Designing a minibinder for a HEPN domain-containing protein

The target is a HEPN domain-containing protein from Paenibacillus.

Target sequence: MARNWSKTEAHCNHQVDSTPRLQYHDNSTQPRSKHTPAYHMLHTTIMEYHQHANYHLKLAAIMSNHNQFKACLILCDWALSSMIKALYSYKYHSTHLPKELTMNDILPLVHTDTESGLDIALFIGTIQHISSVEEFDQDQTQKPNNIEKLLQRTEEILKEIESRLNLA

Starting binder sequence: MSKEEVIDKFIDALFDELKEEAKKKVKKLKKSGKSSSEINFLYQMLKFLTSKEVREILFKYLKSGSESPEKVAKILFKKLFII

Modelled complex:
């Protein structure tokens, strides 16, 4: 168990009812006490972000089927953001996330031994940028192929990140 | 010439090539009768990919050797032509 969880001071940790000292979360090993509310809270946080990501992806697919290009892009942005937050919580064992995750925050999260993560991070940045552009609200004749390609790539990235969360 | 100057010149050349390929794509979209929204979408992609923020990331990765110049170019062109 990572001790970093017990140093998380968010108010959500006060559900640990009879822990003798909150600031000195148990570093002695009692087999019966190692399943703490802090561990459960972290797992719940990761699962909620993961579920939100999949929910937004499903909604994005619905918008794509109705040629709602702007709505689809916004939902792709929300799906990617939620999954990155799940990955952040997973890698850093933290329920306390920055309000916004920048490209500099995302790059080390998506990096692996075999890939720098540049492709994934730049796609996420691209979706963030184009989803924020208001001019796209004016055009209702967008081609489904463009929407489908962006949606497909979003889904691929979500599945790749999901595989890194080790939720099984 | 310093390593940093070589990297800066490479990024300058890469951004110029992205802009030239975007111009060619715009001509094709106009000839095919595509709407102005598709051209604006391509413009916004180009604007992001050649932004100061992306430039700083590319410089950092090329300087550290975290990515090769060939892979950086492939990634940027792949994203520009996702449409």
């Amino acid at each position: 168990m990572a001790r970093n969880w017990s140093k998380t001071e968010a108010h959500c940790n006060h559900q640990v009812d009879s822990t003798p000292r909150l600031q000195y979360h148990d570093n002695s090993t009692q087999p019966r006490s190692k399943h703490t509310p802090a561990y459960h809270m972290l797992h719940t946080t990761i699962m909620e972000y993961h579920q939100h990501a999949n929910y937004h992806l499903k909604l994005a697919a619905i918008m794509s089927n109705h040629n709602q290009f702007k709505a689809c892009l916004i939902l792709c942005d929300w799906a990617l953001s939620s999954m990155i937050k799940a990955l952040y919580s997973y890698k850093y064992h933290s329920t306390h996330l920055p309000k916004e995750l920048t490209m500099n925050d995302i790059l080390p999260l998506v990096h692996t031994d075999t890939e720098s993560g540049l492709d994934i991070a730049l796609f996420i940045g691209t979706i963030q940028h184009i989803s924020s552009v208001e001019e796209f609200d004016q055009d209702q004749t967008q081609k489904p192929n463009n929407i489908e390609k962006l949606l497909q790539r979003t889904e691929e990235i979500l599945k790749e990140i999901e595989s890194r969360l080790n939720l099984a | 010439m310093s390593k940093e100057e070589v990297i800066d010149k490479f990024i300058d050349a890469l951004f110029d090539e992205l802009k030239e390929e975007a111009k060619k794509k715009v001509k094709k979209l106009k000839k095919s009768g595509k709407s102005s929204s598709e051209i604006n979408f391509l413009y916004q992609m180009l604007k992001f990919l050649t932004s100061k923020e992306v430039r700083e990331i590319l410089f950092k990765y090329l300087k550290s050797g975290s990515e090769s110049p060939e892979k950086v170019a492939k990634i940027l062109f792949k994203k520009l032509f996702i449409i």

All structures and binding outcomes here are computed predictions, not measurements.

Can A22->G in the binder be regarded as beneficial for engagement of the target?

Result: No, it is predicted to be inconsequential. Position 22 lies in helix 1, where neither alanine nor glycine makes steady contact with the target. The parent sequence, meaning the best design so far, stays as it is.

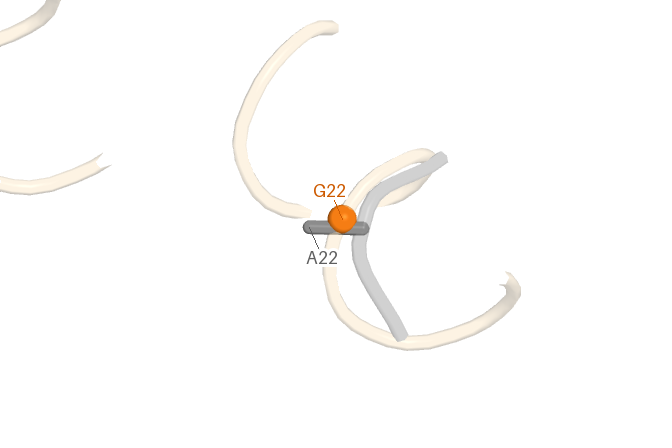
A22->G, with no target residue near enough to draw; close-ups show the old side chain in gray, the new in orange and target residues in blue. In every panel, a dashed line is a polar contact in that particular model; the text follows the consensus of the predictions, so the two can differ.

If you tried I83->M in the binder, what outcome for binding would you anticipate?

Result: Essentially no change is predicted. At the binder's C-terminus, either hydrophobic side chain rests against target N146. A hydrogen bond appears between binder S35 and target Q142 without evident benefit, and the mutation is dropped.

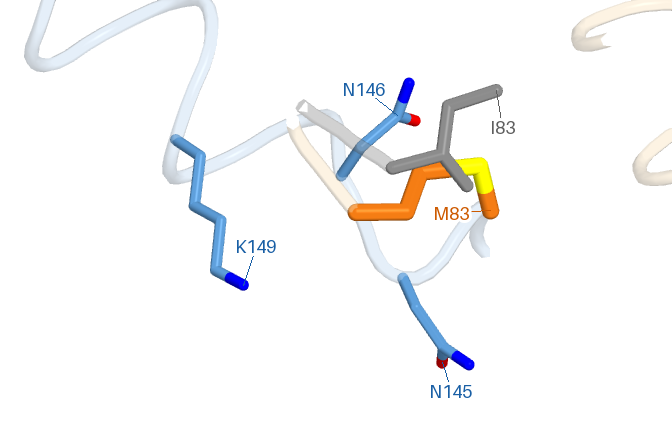
I83->M with target N145, N146 and K149.

How is the thermodynamic favourability of binding affected by N40->F?

Result: It is predicted to go up. In helix 2, N40 only grazes target E135 and F136, whereas phenylalanine packs against target V133. The ring probably covers nonpolar surface that the small, polar amide leaves exposed. F40 joins the parent sequence.

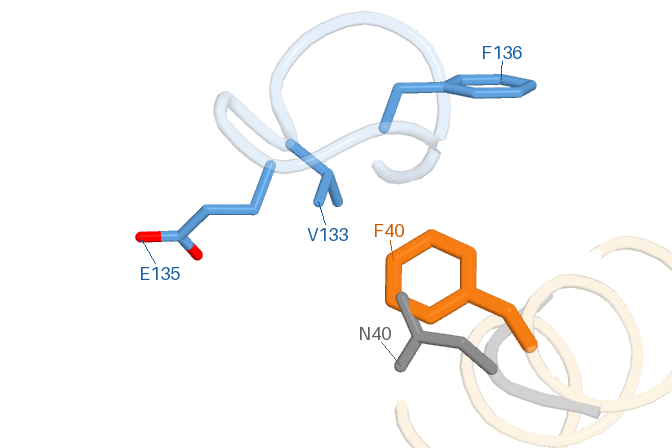
N40->F with target V133, E135 and F136.

Can I57->Q be regarded as beneficial for engaging the target?

Result: No, it is predicted to be detrimental. I57 in helix 3 lies against target M103 and L107. Glutamine keeps both contacts and adds a hydrogen bond to target N104, but this apparently cannot repay the cost of placing a polar group on a hydrophobic patch. I57 stays.

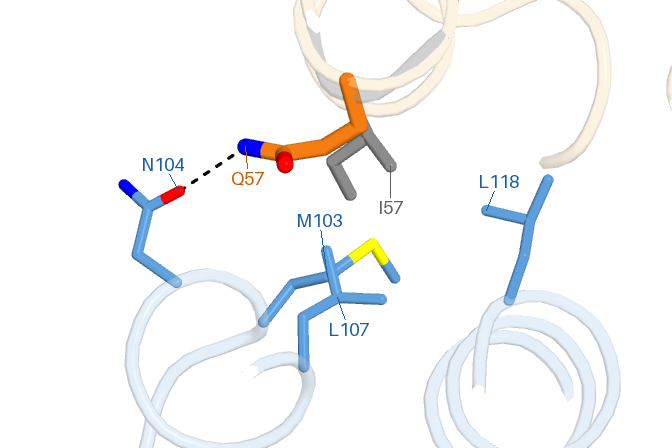
I57->Q with target M103, N104, L107 and L118.

If you tried E38->L together with V72->I, what would you anticipate for binding?

Result: A predicted decline. In helix 2, E38 brushes target N145, and leucine makes only glancing contact with target P144, N145 and N146. In helix 4, isoleucine meets target L118 more fully than valine does. These contacts do not explain the decline, and neither mutation can be blamed alone. Both are discarded.

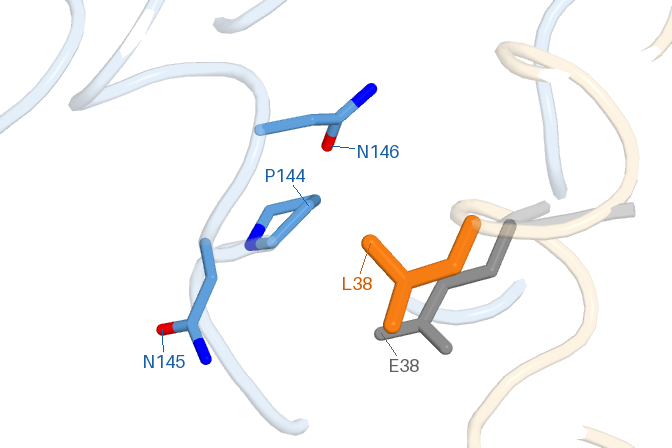
E38->L with target P144, N145 and N146.

How is the favourability of binding affected by E67->H?

Result: It is computed to go down. At this loop position, both residues touch target S116 and hydrogen-bond to it, but binder Y61 loses its own contact with that serine. The histidine ring may disturb the local fit. The parent sequence keeps E67.

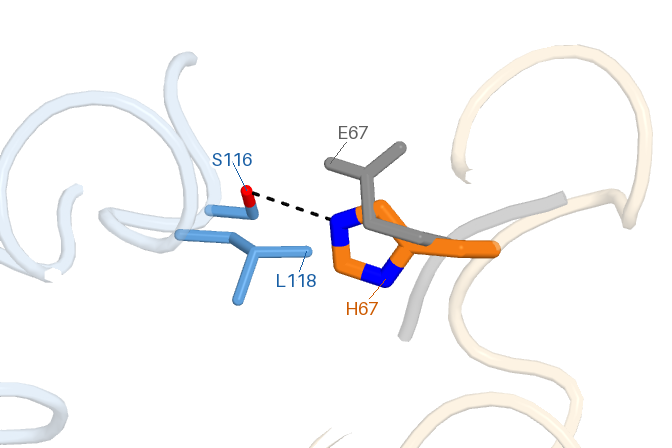
E67->H with target S116 and L118.

Can E38->D be considered beneficial for engagement of the target?

Result: Yes, it is predicted to be beneficial. Where glutamate hardly meets target N145, aspartate packs against it and forms hydrogen bonds with it, including to its backbone. The charge is unchanged, so the shorter side chain probably positions the carboxylate better. D38 is carried forward.

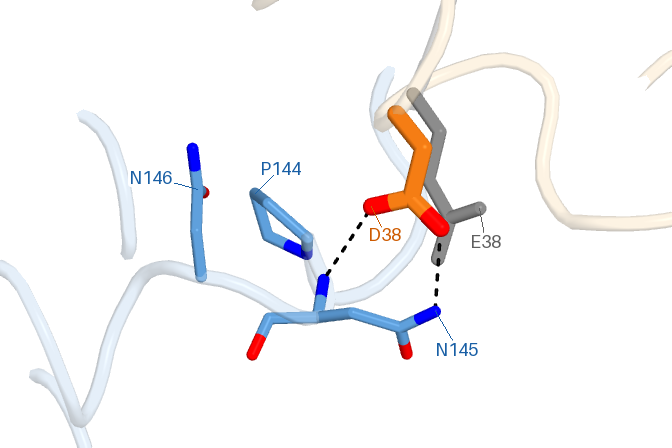
E38->D with target P144, N145 and N146.

If you tried F40->Y with L58->M, what outcome would you anticipate?

Result: A large decline in predicted binding. In the parent sequence, F40 now contacts target V133, E135 and F136; the more polar tyrosine retains only V133. Position 58 in helix 3 touches target L118 either way. Binder Q44 gains a backbone hydrogen bond to target H129, but binder F41 loses target L73 and P144, and binder K79 loses its hydrogen bond to the backbone of target D119. This suggests a wider shift, attributable to neither mutation alone. Neither is kept.

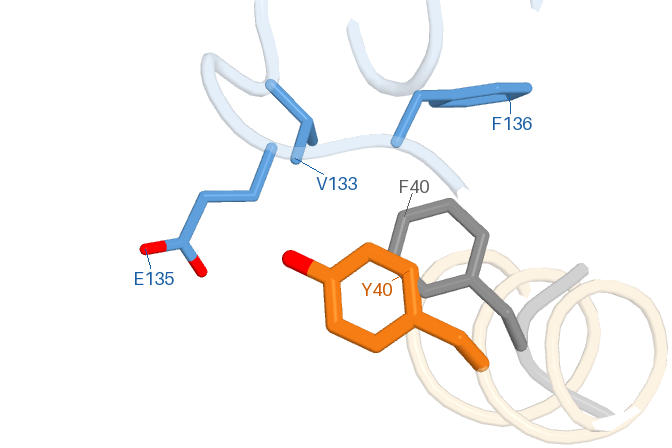
F40->Y with target V133, E135 and F136.

How does K47->R affect the thermodynamic favourability of binding?

Result: It is essentially unaffected in the prediction. Both positively charged side chains only skim target H129 from helix 2, so the exchange probably alters little at the interface. K47 remains.

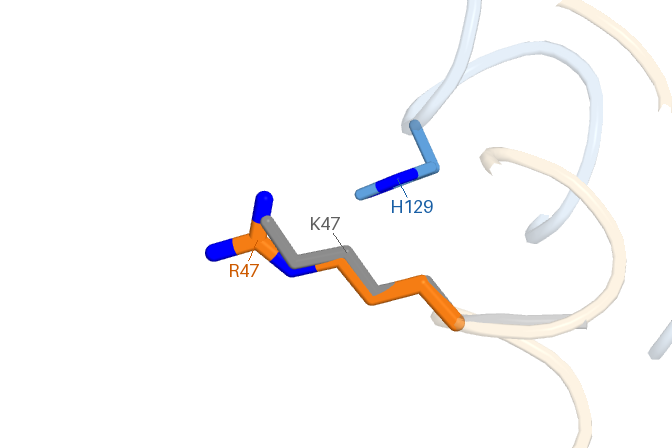
K47->R with target H129.

Can L58->Y combined with E67->Q be regarded as beneficial?

Result: No, it is predicted to be strongly detrimental. Tyrosine keeps leucine's contact with target L118 and adds target L122, while glutamine preserves the packing and hydrogen bond at target S116. Binder K78 also gains a salt bridge to target D119, and binder I83 contacts target N146. These gains leave the outcome unexplained; added bulk at 58 or lost charge at 67 could contribute. The variant is set aside.

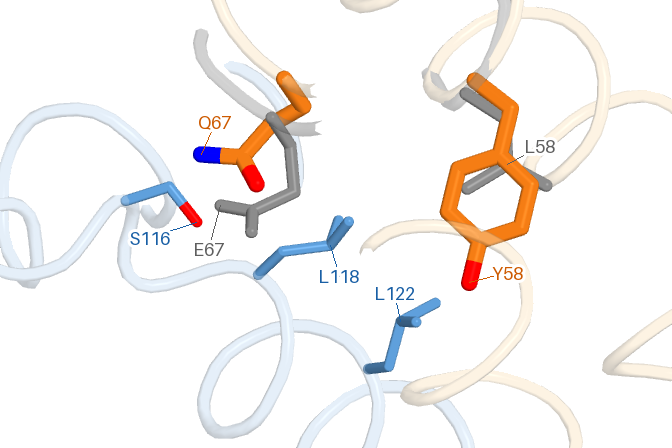
L58->Y and E67->Q with target S116, L118 and L122.

If you tried S37->M and F41->I together, what would you expect for binding?

Result: A predicted improvement. In helix 2, S37 touches only target P144, whereas methionine also reaches target F69, F136 and I147. At 41, isoleucine keeps target I130 and N146, gives up L73, F136 and P144, and gains I147. Binder D38 trades a hydrogen bond to target N145 for backbone hydrogen bonds with N146 and packing against P144, while binder F40 loses target E135. The longer residue and the smaller one may share this hydrophobic patch well, though neither is tested alone. Both enter the parent sequence.

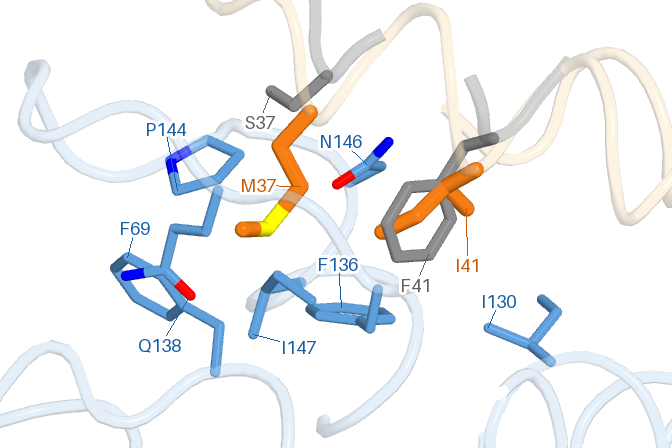
S37->M and F41->I with target F69, I130, F136, P144, N146 and I147.

How is the favourability of binding affected by K47->Y with F48->A?

Result: It is predicted to go down sharply. In helix 2 of the parent sequence, K47 is marginal to the interface, while F48 lies across target G125, T126 and H129. The variant cannot be placed reliably on the target, so its contacts are unknown. Losing the F48 ring is a plausible cause, although tyrosine at 47 may contribute. Both mutations are rejected.

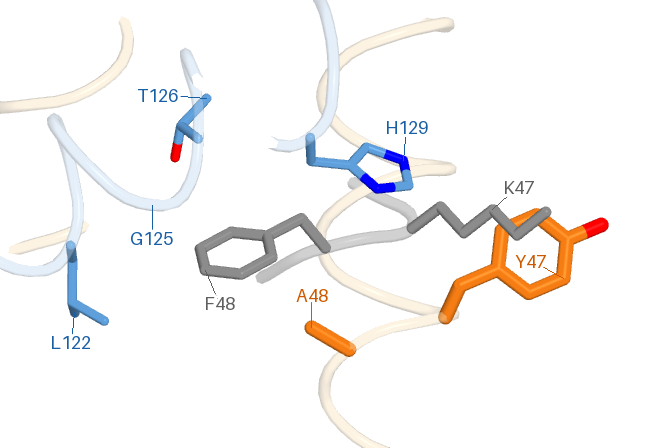
K47->Y and F48->A, overlaid on the parent's pose, with target L122, G125, T126 and H129.

Can L58->F with E67->N be regarded as beneficial for engaging the target?

Result: No, the pair is predicted to be detrimental. Position 58 exchanges a light touch on target L118 for packing against L122, and position 67 leaves target S116 to hydrogen-bond with the backbone of T112. Binder Y61 also moves to target T112, losing L107 and S116, while binder K74 gains a salt bridge to target E115. The new contacts seem a poor substitute for the old, and the parent sequence stands.

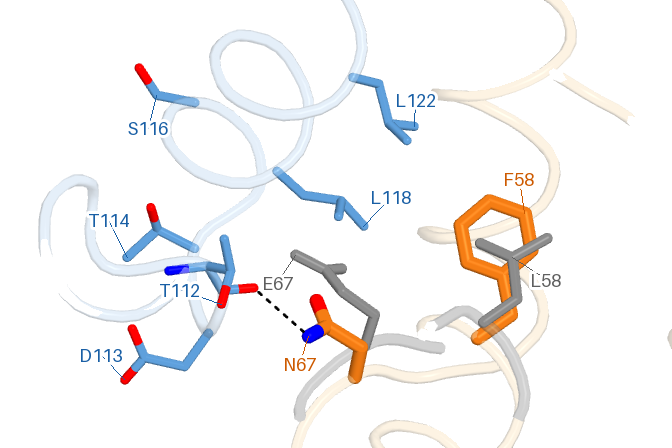
L58->F and E67->N with target T112, S116, L118 and L122.

If you tried I41->E with Q44->A, what outcome would you anticipate?

Result: A steep decline in predicted binding. In helix 2, I41 sits against target I130, N146 and I147, while Q44 hydrogen-bonds to target H129 and touches V133. No dependable bound arrangement emerges for the variant. Burying a charge among hydrophobic residues, removing the hydrogen bond, or both could be responsible. Neither mutation is retained.

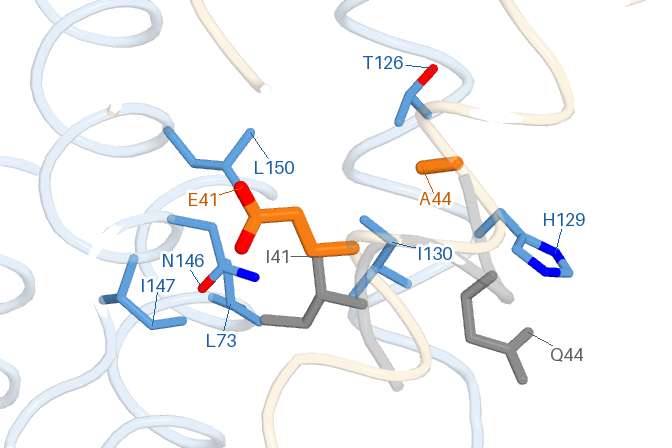
I41->E and Q44->A, overlaid on the parent's pose, with target L73, H129, I130, N146 and I147.

How is the thermodynamic favourability of binding affected by Q44->E with E53->K?

Result: It is predicted to go up. Glutamate keeps glutamine's hydrogen bond to target H129 and contact with V133, and adds a backbone hydrogen bond to H129. Position 53 in helix 3 only grazes target M103 before and after. The contacts point toward position 44, but the charge reversal at 53 could matter too. Both are kept.

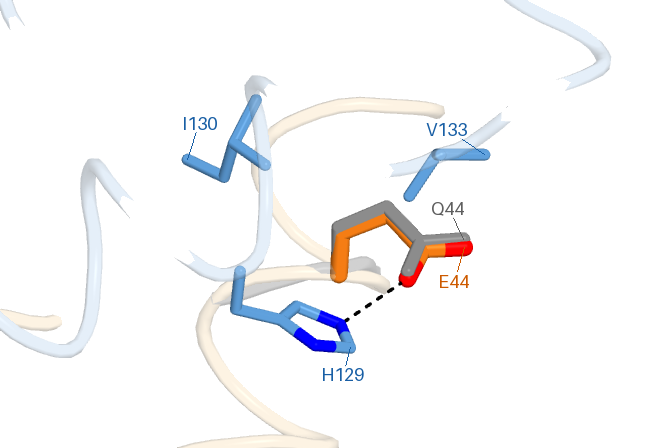
Q44->E with target H129, I130 and V133.

The best design overall carries S37->M, E38->D, N40->F, F41->I, Q44->E and E53->K. It is predicted to bind far better than the starting binder, with a confidently modelled interface.

Final binder sequence: MSKEEVIDKFIDALFDELKEEAKKKVKKLKKSGKSSMDIFILYEMLKFLTSKKVREILFKYLKSGSESPEKVAKILFKKLFII

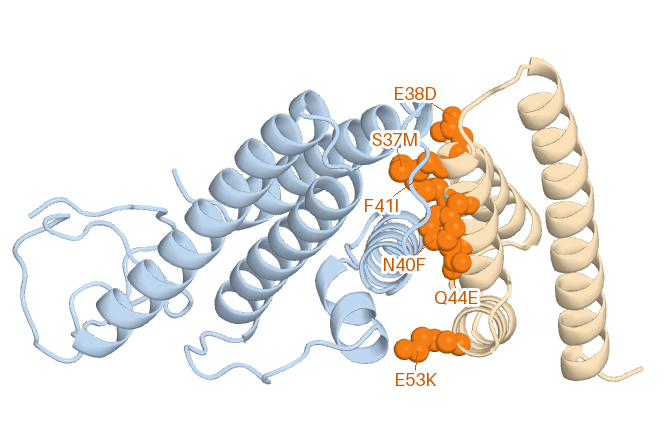
The final complex, with the target in pale blue, the binder in pale orange and the mutated side chains as orange spheres.

The predictions favor a binder whose helix 2 presents a largely hydrophobic face. M37 reaches target F69, F136 and P144; F40 covers target V133 and F136; I41 meets target N146 and I147; M45 lies on target T126 and I130; and F48 spans target G125, T126 and H129. Alongside these, they favor a short aspartate at 38, hydrogen-bonding to the target backbone at N145 and N146, and a hydrogen-bonding residue at 44 facing target H129, best as glutamate accompanied by K53.

Elsewhere, the favored design keeps nonpolar V54, I57 and I75 against target L122, M103, L107 and L118, with binder Y61 and E67 at target S116 and binder K79 in a salt bridge with target D119. Of these binder positions, only 57 and 67 are varied. The predictions argue against a polar residue at 57 and against replacing E67. On the less certain evidence of paired mutations, they also discourage a charge at 41, alanine at 44 or 48, tyrosine at 40 and replacements for L58, even ones that add contacts.